The binder covers a mostly helical surface of the C-terminal domain of ribosomal protein uL11 from a Candidatus Aenigmatarchaeota archaeon. The site takes in the target's N-terminus, a nonpolar loop and several lysine-bearing helices, and the binder is a 63-residue minibinder that lays two helices across it. All structures and outcomes here are computed predictions, and none has been verified by measurement.

Target sequence: MTKTSALILKELGIEVAKITEEDKSKGKTSVGNLSMEQVVKIAKEKQKELLVKDLKKIVKMVLGTCNSMNGVLVENKRPKDVIKEVEEGKWDEIIKA

Starting binder: PSFDDILDAAMDILNKILEILIKLVKKESGGDPKAIKLVKKIIQKAQDKVFDIMDEYMKKNMQ

Backbone model:
């Protein structure tokens, strides 16, 4: 199964999610930002390798992976905050069952 | 291990178990559709459960 973090890095166009000591000295706090459209795209790719029907579950797992990756934002926010928005139904139209 | 390492490994194991169970159904019954459907349902429920557990883990560790 393709790693979720690898799909995220590919979508961001970077090889690694790392904020180096040089980056920190320049005030850099993030390595990239995903839109929810990109998150759903990744979730649909993962869904092809699974029997799970609920795309929303997979979307939350992609966001969870983003949150564990150093400096990855979603919708210019912390991925954990976007997870709450998903649970509240804010993104249901883009996450079509 | 990272969040996606745990999740993806659990799903890889379940997919391998699915493959093995499908092979057994084919060997024992020639691919009885009811048995194949049951095996897929078992694995689907297991995958759903893994997502539920990982969701609980996220809620504890991100809040």
């Amino acid at each position: 199964m393709t790693k979720t973090s690898a799909l995220i890095l590919k979508e961001l166009g970077i090889e690694v999610a790392k904020i180096t000591e040089e980056d920190k000295s320049k005030g850099k706090t993030s390595v990239g930002n995903l839109s929810m459209e990109q998150v759903v795209k990744i979730a649909k790719e993962k869904q092809k390798e699974l029997l799970v029907k609920d795309l929303k579950k997979i979307v939350k797992m992609v966001l969870g992976t983003c949150n564990s990756m150093n400096g990855v934002l979603v919708e210019n926010k912390r991925p954990k905050d976007v997870i709450k928005e998903v649970e509240e139904g804010k993104w249901d139209e883009i996450i079509k069952a | 291990p990272s969040f996606d390492d745990i999740l993806d490994a659990a799903m890889d194991i379940l997919n391998k178990i699915l493959e093995i169970l499908i092979k057994l159904v084919k060997k024992e019954s020639g691919g009885d559709p009811k048995a194949i459907k049951l095996v897929k349902k078992i694995i689907q429920k297991a995958q759903d459960k893994v997502f539920d557990i990982m969701d609980e883990y996220m809620k504890k560790n991100m809040q």

Each variant is built on the best design so far, the incumbent, and compared with it. Mutations always refer to the binder.

F51M changes a helix 2 residue whose ring rests against target L50, V52, K57, I58 and M61. Predicted engagement of the target intensifies, and the variant becomes the incumbent. Methionine keeps V52, K57 and M61 but gives up L50 and I58. The gain despite fewer partners suggests that a slender, flexible chain fits this spot better than a rigid ring.

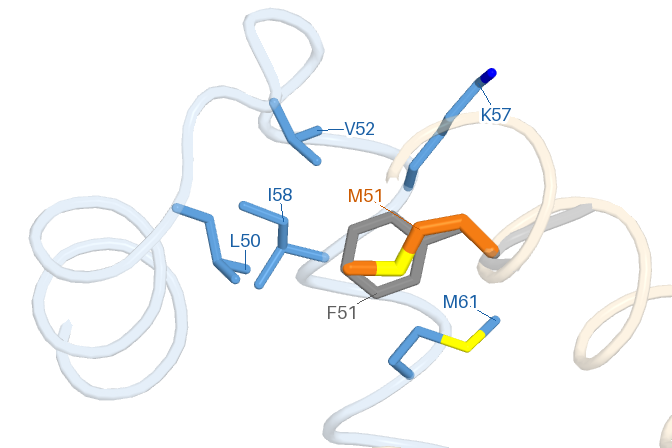
F51M beside target L50, V52, K57, I58 and M61, with the old side chain gray, the new one orange and target residues blue. Here and below, any dashes link polar atoms that lie close in one sampled model; the discussion ignores those that don't recur across predictions.

In A9S/S29F/D48V/Q63H, only D48 of helix 2 starts near the target, grazing V52 and K57. The set likely makes a tighter binder, and all four mutations are carried forward. V48 settles against V52 and K57, the backbone of H63 hydrogen-bonds to target K80, and binder M51 now reaches I58. S9 and F29 stay out of contact. A nonpolar side chain beside V52 is a plausible source of the gain, though no mutation is isolated.

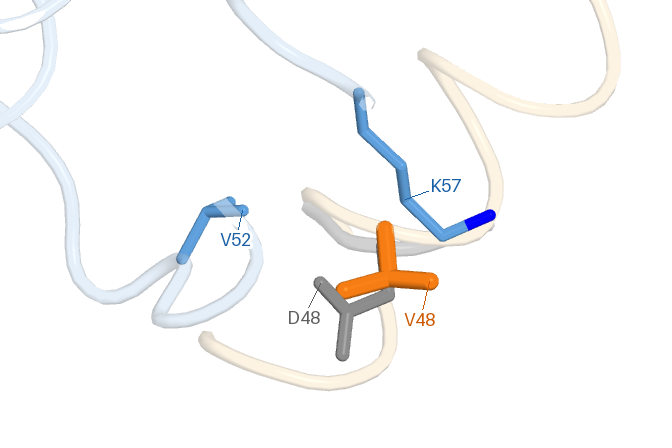
D48V with target V52 and K57.

M51L replaces the methionine now lying against target V52, K57, I58 and M61. Versus the incumbent, this variant is probably the weaker binder. Leucine keeps the other partners but loses I58. It is similarly nonpolar, so its shorter, branched shape is the likely problem.

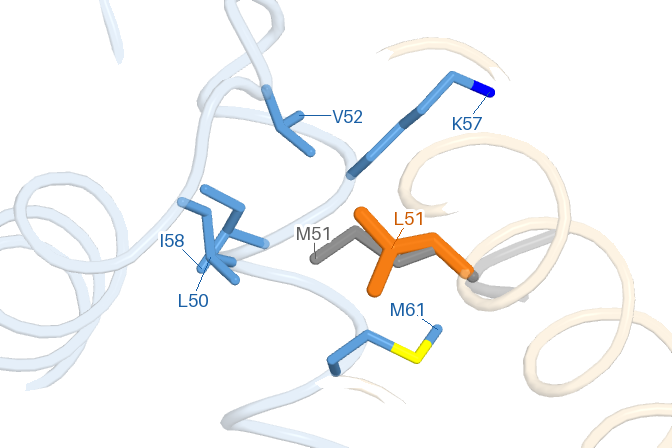
M51L with target L50, V52, K57, I58 and M61.

D4G/D52E/D55Y alters three aspartates. D4, in helix 1, hydrogen-bonds to the side chain and backbone of target S5 and touches T65, while D52 and D55, in helix 2, form salt bridges with K57 and K60 respectively. The set greatly weakens predicted affinity. E52 preserves its bridge, and Y55 trades its own for packing and backbone hydrogen bonds around K57 and M61. Glycine loses the bonds to S5, and neighboring binder residues F3 and D5 shed contacts too. A loosened start to helix 1 may be the main cost, with the missing K60 bridge another candidate.

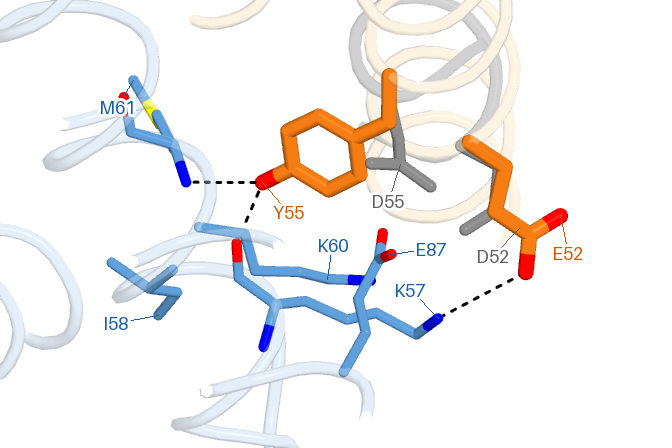
D55Y and D52E with target K57, I58, K60, M61 and E87.

E19D/E28Y/M51L pairs two helix 1 positions that lie off the interface with the methionine in the target's V52 and M61 patch. The mutant should bind much less avidly than the incumbent. Leucine again misses I58, and binder F3 loses target M61. The drop exceeds that of M51L alone, which implicates the other mutations, but neither touches the target. Aspartate's poorer helix propensity is one possible cause.

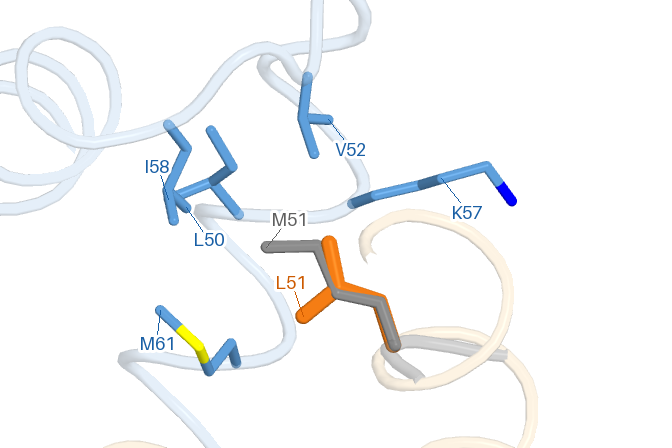
M51L, from the triple variant, with target L50, V52, K57, I58 and M61.

K37N changes a helix 2 lysine that has no lasting contact with the target. Predicted affinity is roughly maintained, and the incumbent stays. Asparagine is equally uninvolved, and binder M62 slips off target N67 at no evident cost.

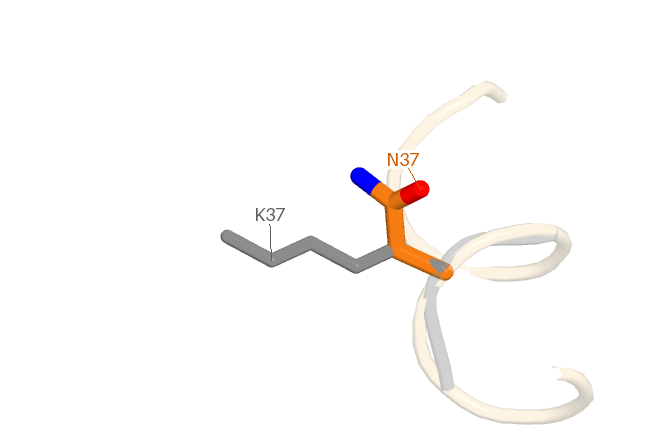
K37N, with no target residue near enough to be drawn.

L7F/N15K/Q44E/Q47E spans both helices. L7 touches target M61, N15 hydrogen-bonds to the backbone of E49, Q44 leans on L51, and Q47 meets L50 and bonds to the L51 backbone. Modelled engagement wanes. F7 and E44 keep their partners and E47 adds a backbone bond to V52, but K15 has no stable contact. The lost E49 bond and the extra charge against a nonpolar loop could each contribute.

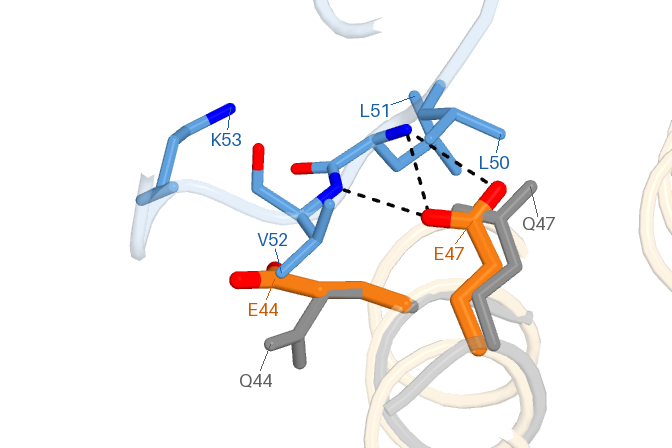
Q47E and Q44E with target L50, L51, V52 and K53.

L18R swaps a helix 1 leucine that touches target L51. It likely leaves the binder neither tighter nor looser, and is not kept. Arginine meets the same residue, probably through its aliphatic stem, which suggests an edge position with room for a charged tip.

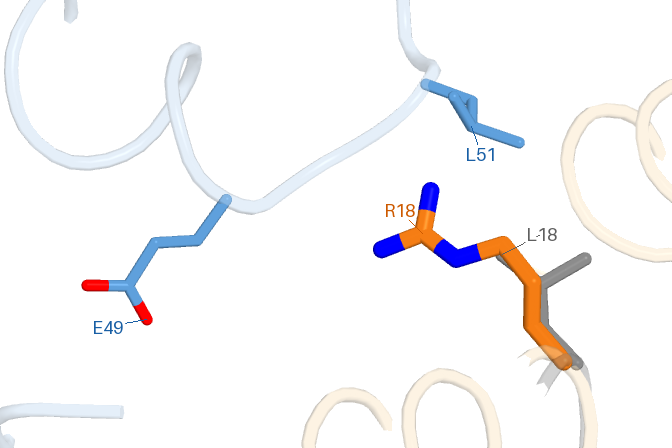
L18R with target E49 and L51.

F3H/D5P/Q47M/M51F changes four interface residues. F3 lies over target M61, G64 and T65, D5 pairs with K3, Q47 holds the loop at L50 and L51, and M51 sits between V52 and M61. This variant is probably a far weaker binder than the incumbent. The model cannot place it reliably on the target, so its contacts cannot be read. It restores the less favored ring at 51, puts proline in helix 1 and removes a hydrogen-bonding side chain at 47, any of which might matter.

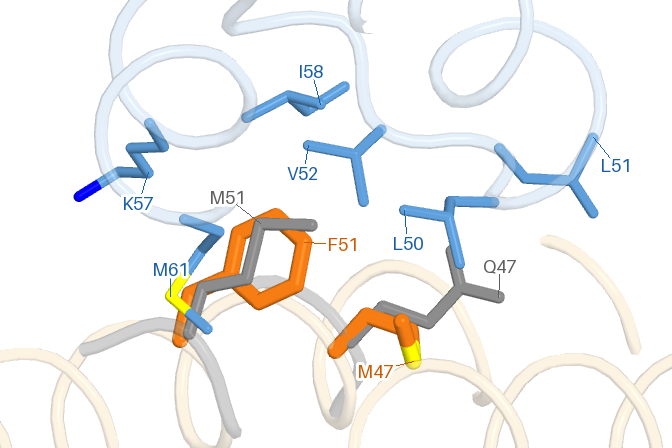
M51F and Q47M with target L50, L51, V52, K57, I58 and M61.

In D12N/K40M/D52W/M62L, D12 only brushes target M1, K40 touches L51, D52 bridges to K57, and M62, in the binder's tail, spans N67, K80 and I83. The set sharply weakens affinity in the model. N12 and M40 behave much like their predecessors. W52 makes no lasting contact, L62 retains only K80, and binder V48 loses V52. Removing the acid beside K57 and shortening the reach of the tail are the likeliest causes.

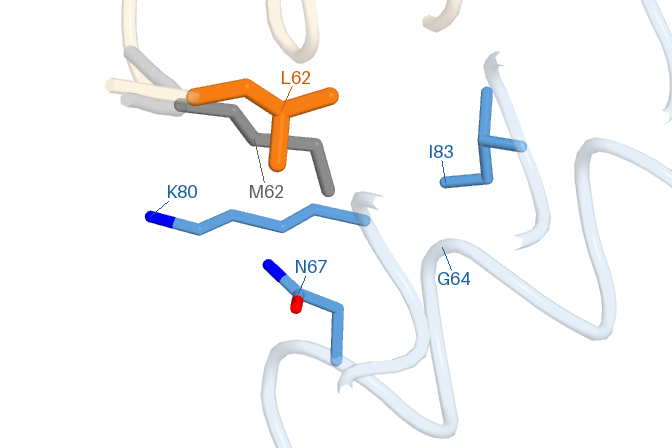
M62L with target G64, N67, K80 and I83.

F3S/D4L/D55Q replaces the ring over target M61, G64 and T65, the aspartate bonded to S5, and the aspartate paired with K60. The mutant should bind far less avidly than the incumbent. S3 leaves the surface, L4 touches G64 and T65 but cannot bond to S5, and Q55 merely skims K60 and M61. The salt bridge from binder D5 to K3 also goes. As with D4G/D52E/D55Y, the S5 bonds and the K60 bridge vanish together, so their costs cannot be separated.

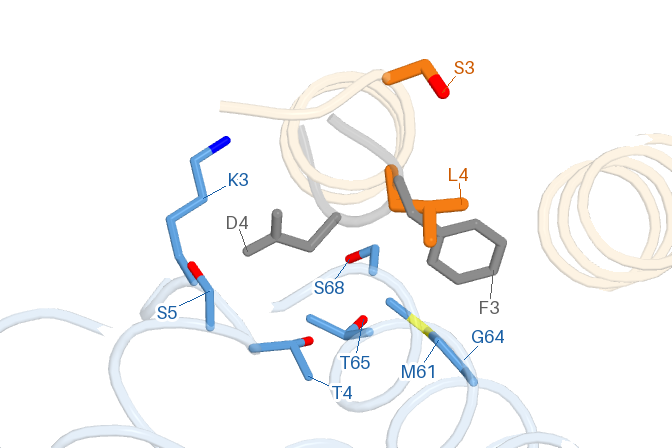
D4L and F3S with target K3, T4, S5, M61, G64, T65 and S68.

I43V/Q44R/D55E alters two helix 2 residues touching target L51, plus the aspartate that pairs with K60 near the like-charged E87. Computed affinity is about maintained, and the incumbent is unchanged. V43 and R44 both keep L51, though R44 approaches the positive K53. E55 bridges to K57 as well as K60 and remains near E87. Retaining an acid at 55 may be why the set is tolerated, although gains and losses could also cancel.

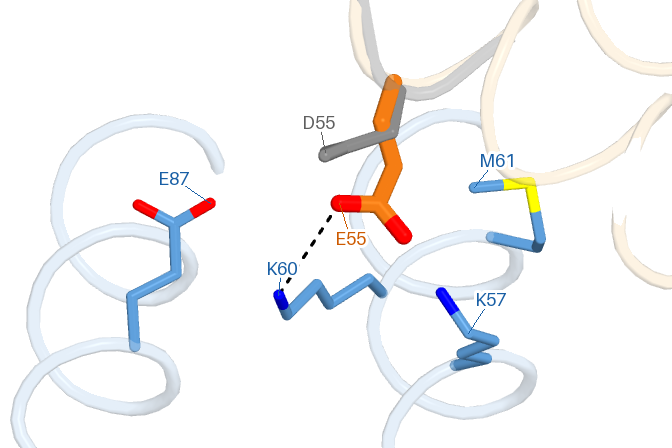
D55E with target K57, K60, M61 and E87.

D5Q/Q44V/M62Q changes the binder's salt-bridge partner for target K3, a glutamine against L51, and the methionine across N67, K80 and I83. Predicted engagement falls steeply. V44 adds a contact with V52, but Q5 lets go of the target and Q62 holds only K80. The lost charge pair and the lost nonpolar contact with I83 both plausibly contribute.

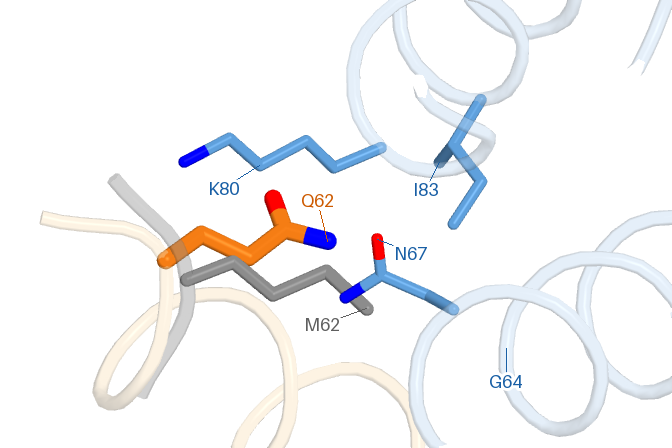
M62Q with target G64, N67, K80 and I83.

In M11F/Q47E/M54A, M11 of helix 1 starts against target M1 and L50, Q47 at L50 and L51, and M54 of helix 2 against M61. The set likely makes a much looser binder. F11 extends to M61 and E47 again bonds to the backbone of L51 and V52, while A54 falls short of the target and binder F3 loses M61. The bulkier ring and the gap left by alanine may disturb packing around M61. Q47E has now appeared in two weaker variants, though never alone.

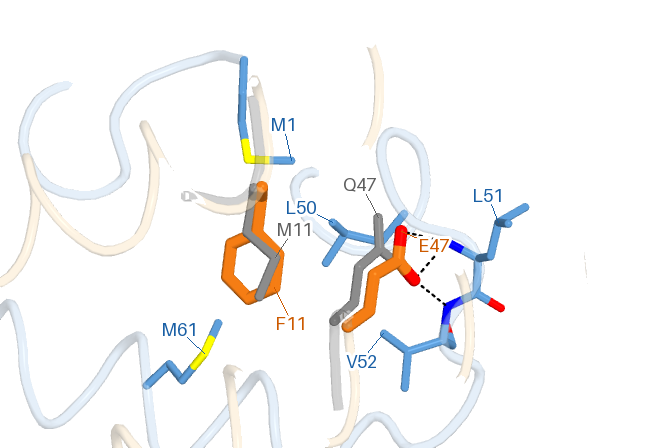
Q47E and M11F with target M1, L50, L51, V52 and M61.

M51I returns to the methionine that meets target V52, K57, I58 and M61. The variant is probably far weaker at binding than the incumbent. Isoleucine, like leucine, misses I58, and binder F3 and M62 lose M61 and N67 respectively. Branching right next to the backbone may shift how the whole binder sits. All the residues tried here fit a preference for an unbranched, flexible chain.

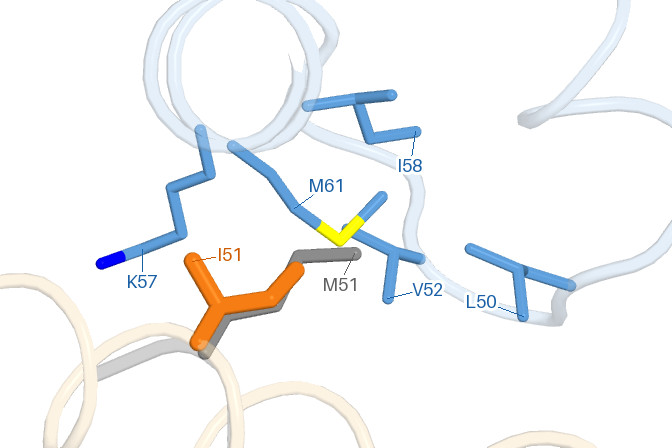
M51I with target L50, V52, K57, I58 and M61.

D8S changes a helix 1 aspartate that touches target K3, hydrogen-bonds to the side chain and backbone of T4, and forms a salt bridge with K46. It weakens predicted affinity. Serine keeps only a glancing contact with K3, apparently lacking the reach and charge to link T4 and K46. As a lone mutation, it gives direct support to the value of this carboxylate.

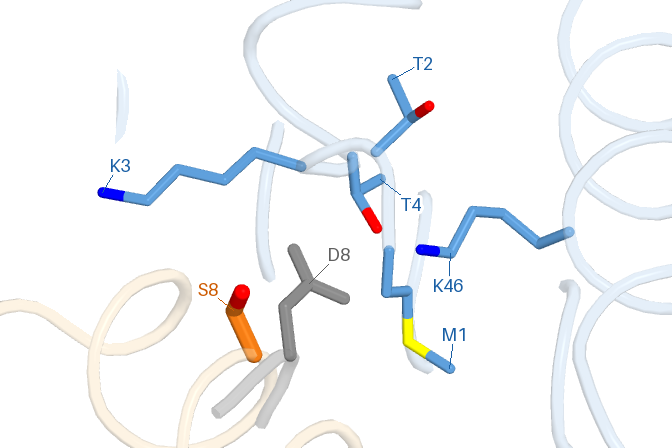
D8S with target M1, T2, K3, T4 and K46.

E28Y/K37N/Y57W changes one residue in helix 1 and two in helix 2, none in regular contact with the target. The mutant should bind more avidly than the incumbent, and it takes over. The new side chains also stay off the target, and a salt bridge between binder K59 and target E87 disappears, so the contacts do not explain the gain. K37N alone is neutral, which hints at an effect of the aromatic residues on the binder's own fold.

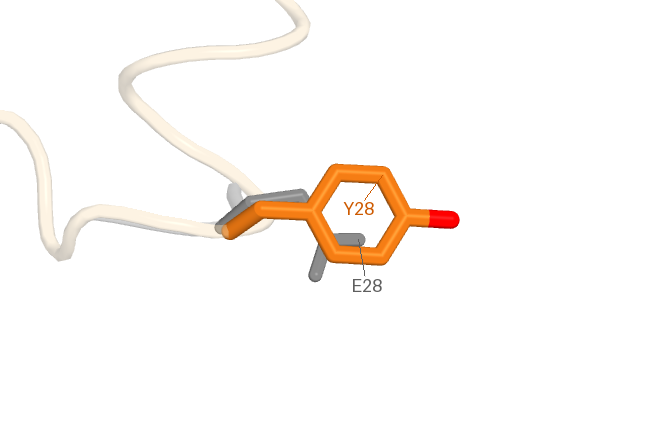
E28Y, with no target residue near enough to be drawn.

This variant is the best overall, carrying A9S/E28Y/S29F/K37N/D48V/F51M/Y57W/Q63H. It is predicted to bind far better than the starting design, with a confidently modelled interface.

Final binder: PSFDDILDSAMDILNKILEILIKLVKKYFGGDPKAINLVKKIIQKAQVKVMDIMDEWMKKNMH

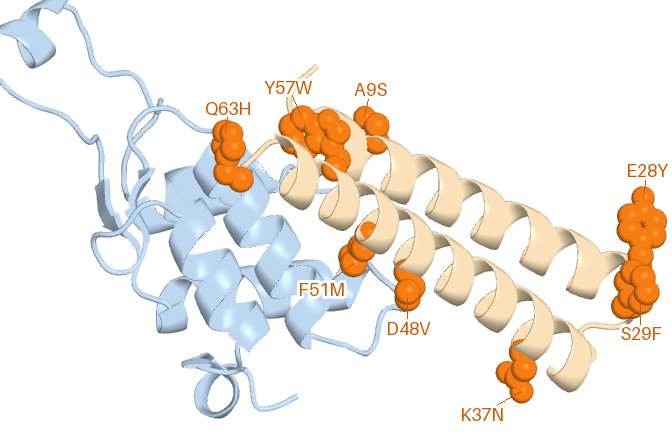
The final complex, with the target pale blue, the binder pale orange and side chains that differ from the start as orange spheres.

The predictions favor a binder that covers the target's nonpolar patch, from L50 and V52 to M61, with well-fitted side chains and places acids around it. The clearest preferences are methionine at binder position 51, over phenylalanine, leucine and especially isoleucine, and aspartate over serine at 8, facing target T4 and K46.

Evidence from combined mutations also supports keeping F3, M11 and M54 around the patch, V48 beside target V52, and M62 toward K80. The favored polar contacts are D4 with target S5, D5 with K3, D52 with K57, either acid at 55 with K60, and the neutral amides N15 and Q47 with the backbone at E49 and L51. Positions 18 and 37 tolerate the changes tried, as 43 and 44 appear to. The predictions argue against branching at 51, stripping the acids that face the target's N-terminus and lysines, and trading those polar contacts for extra bulk.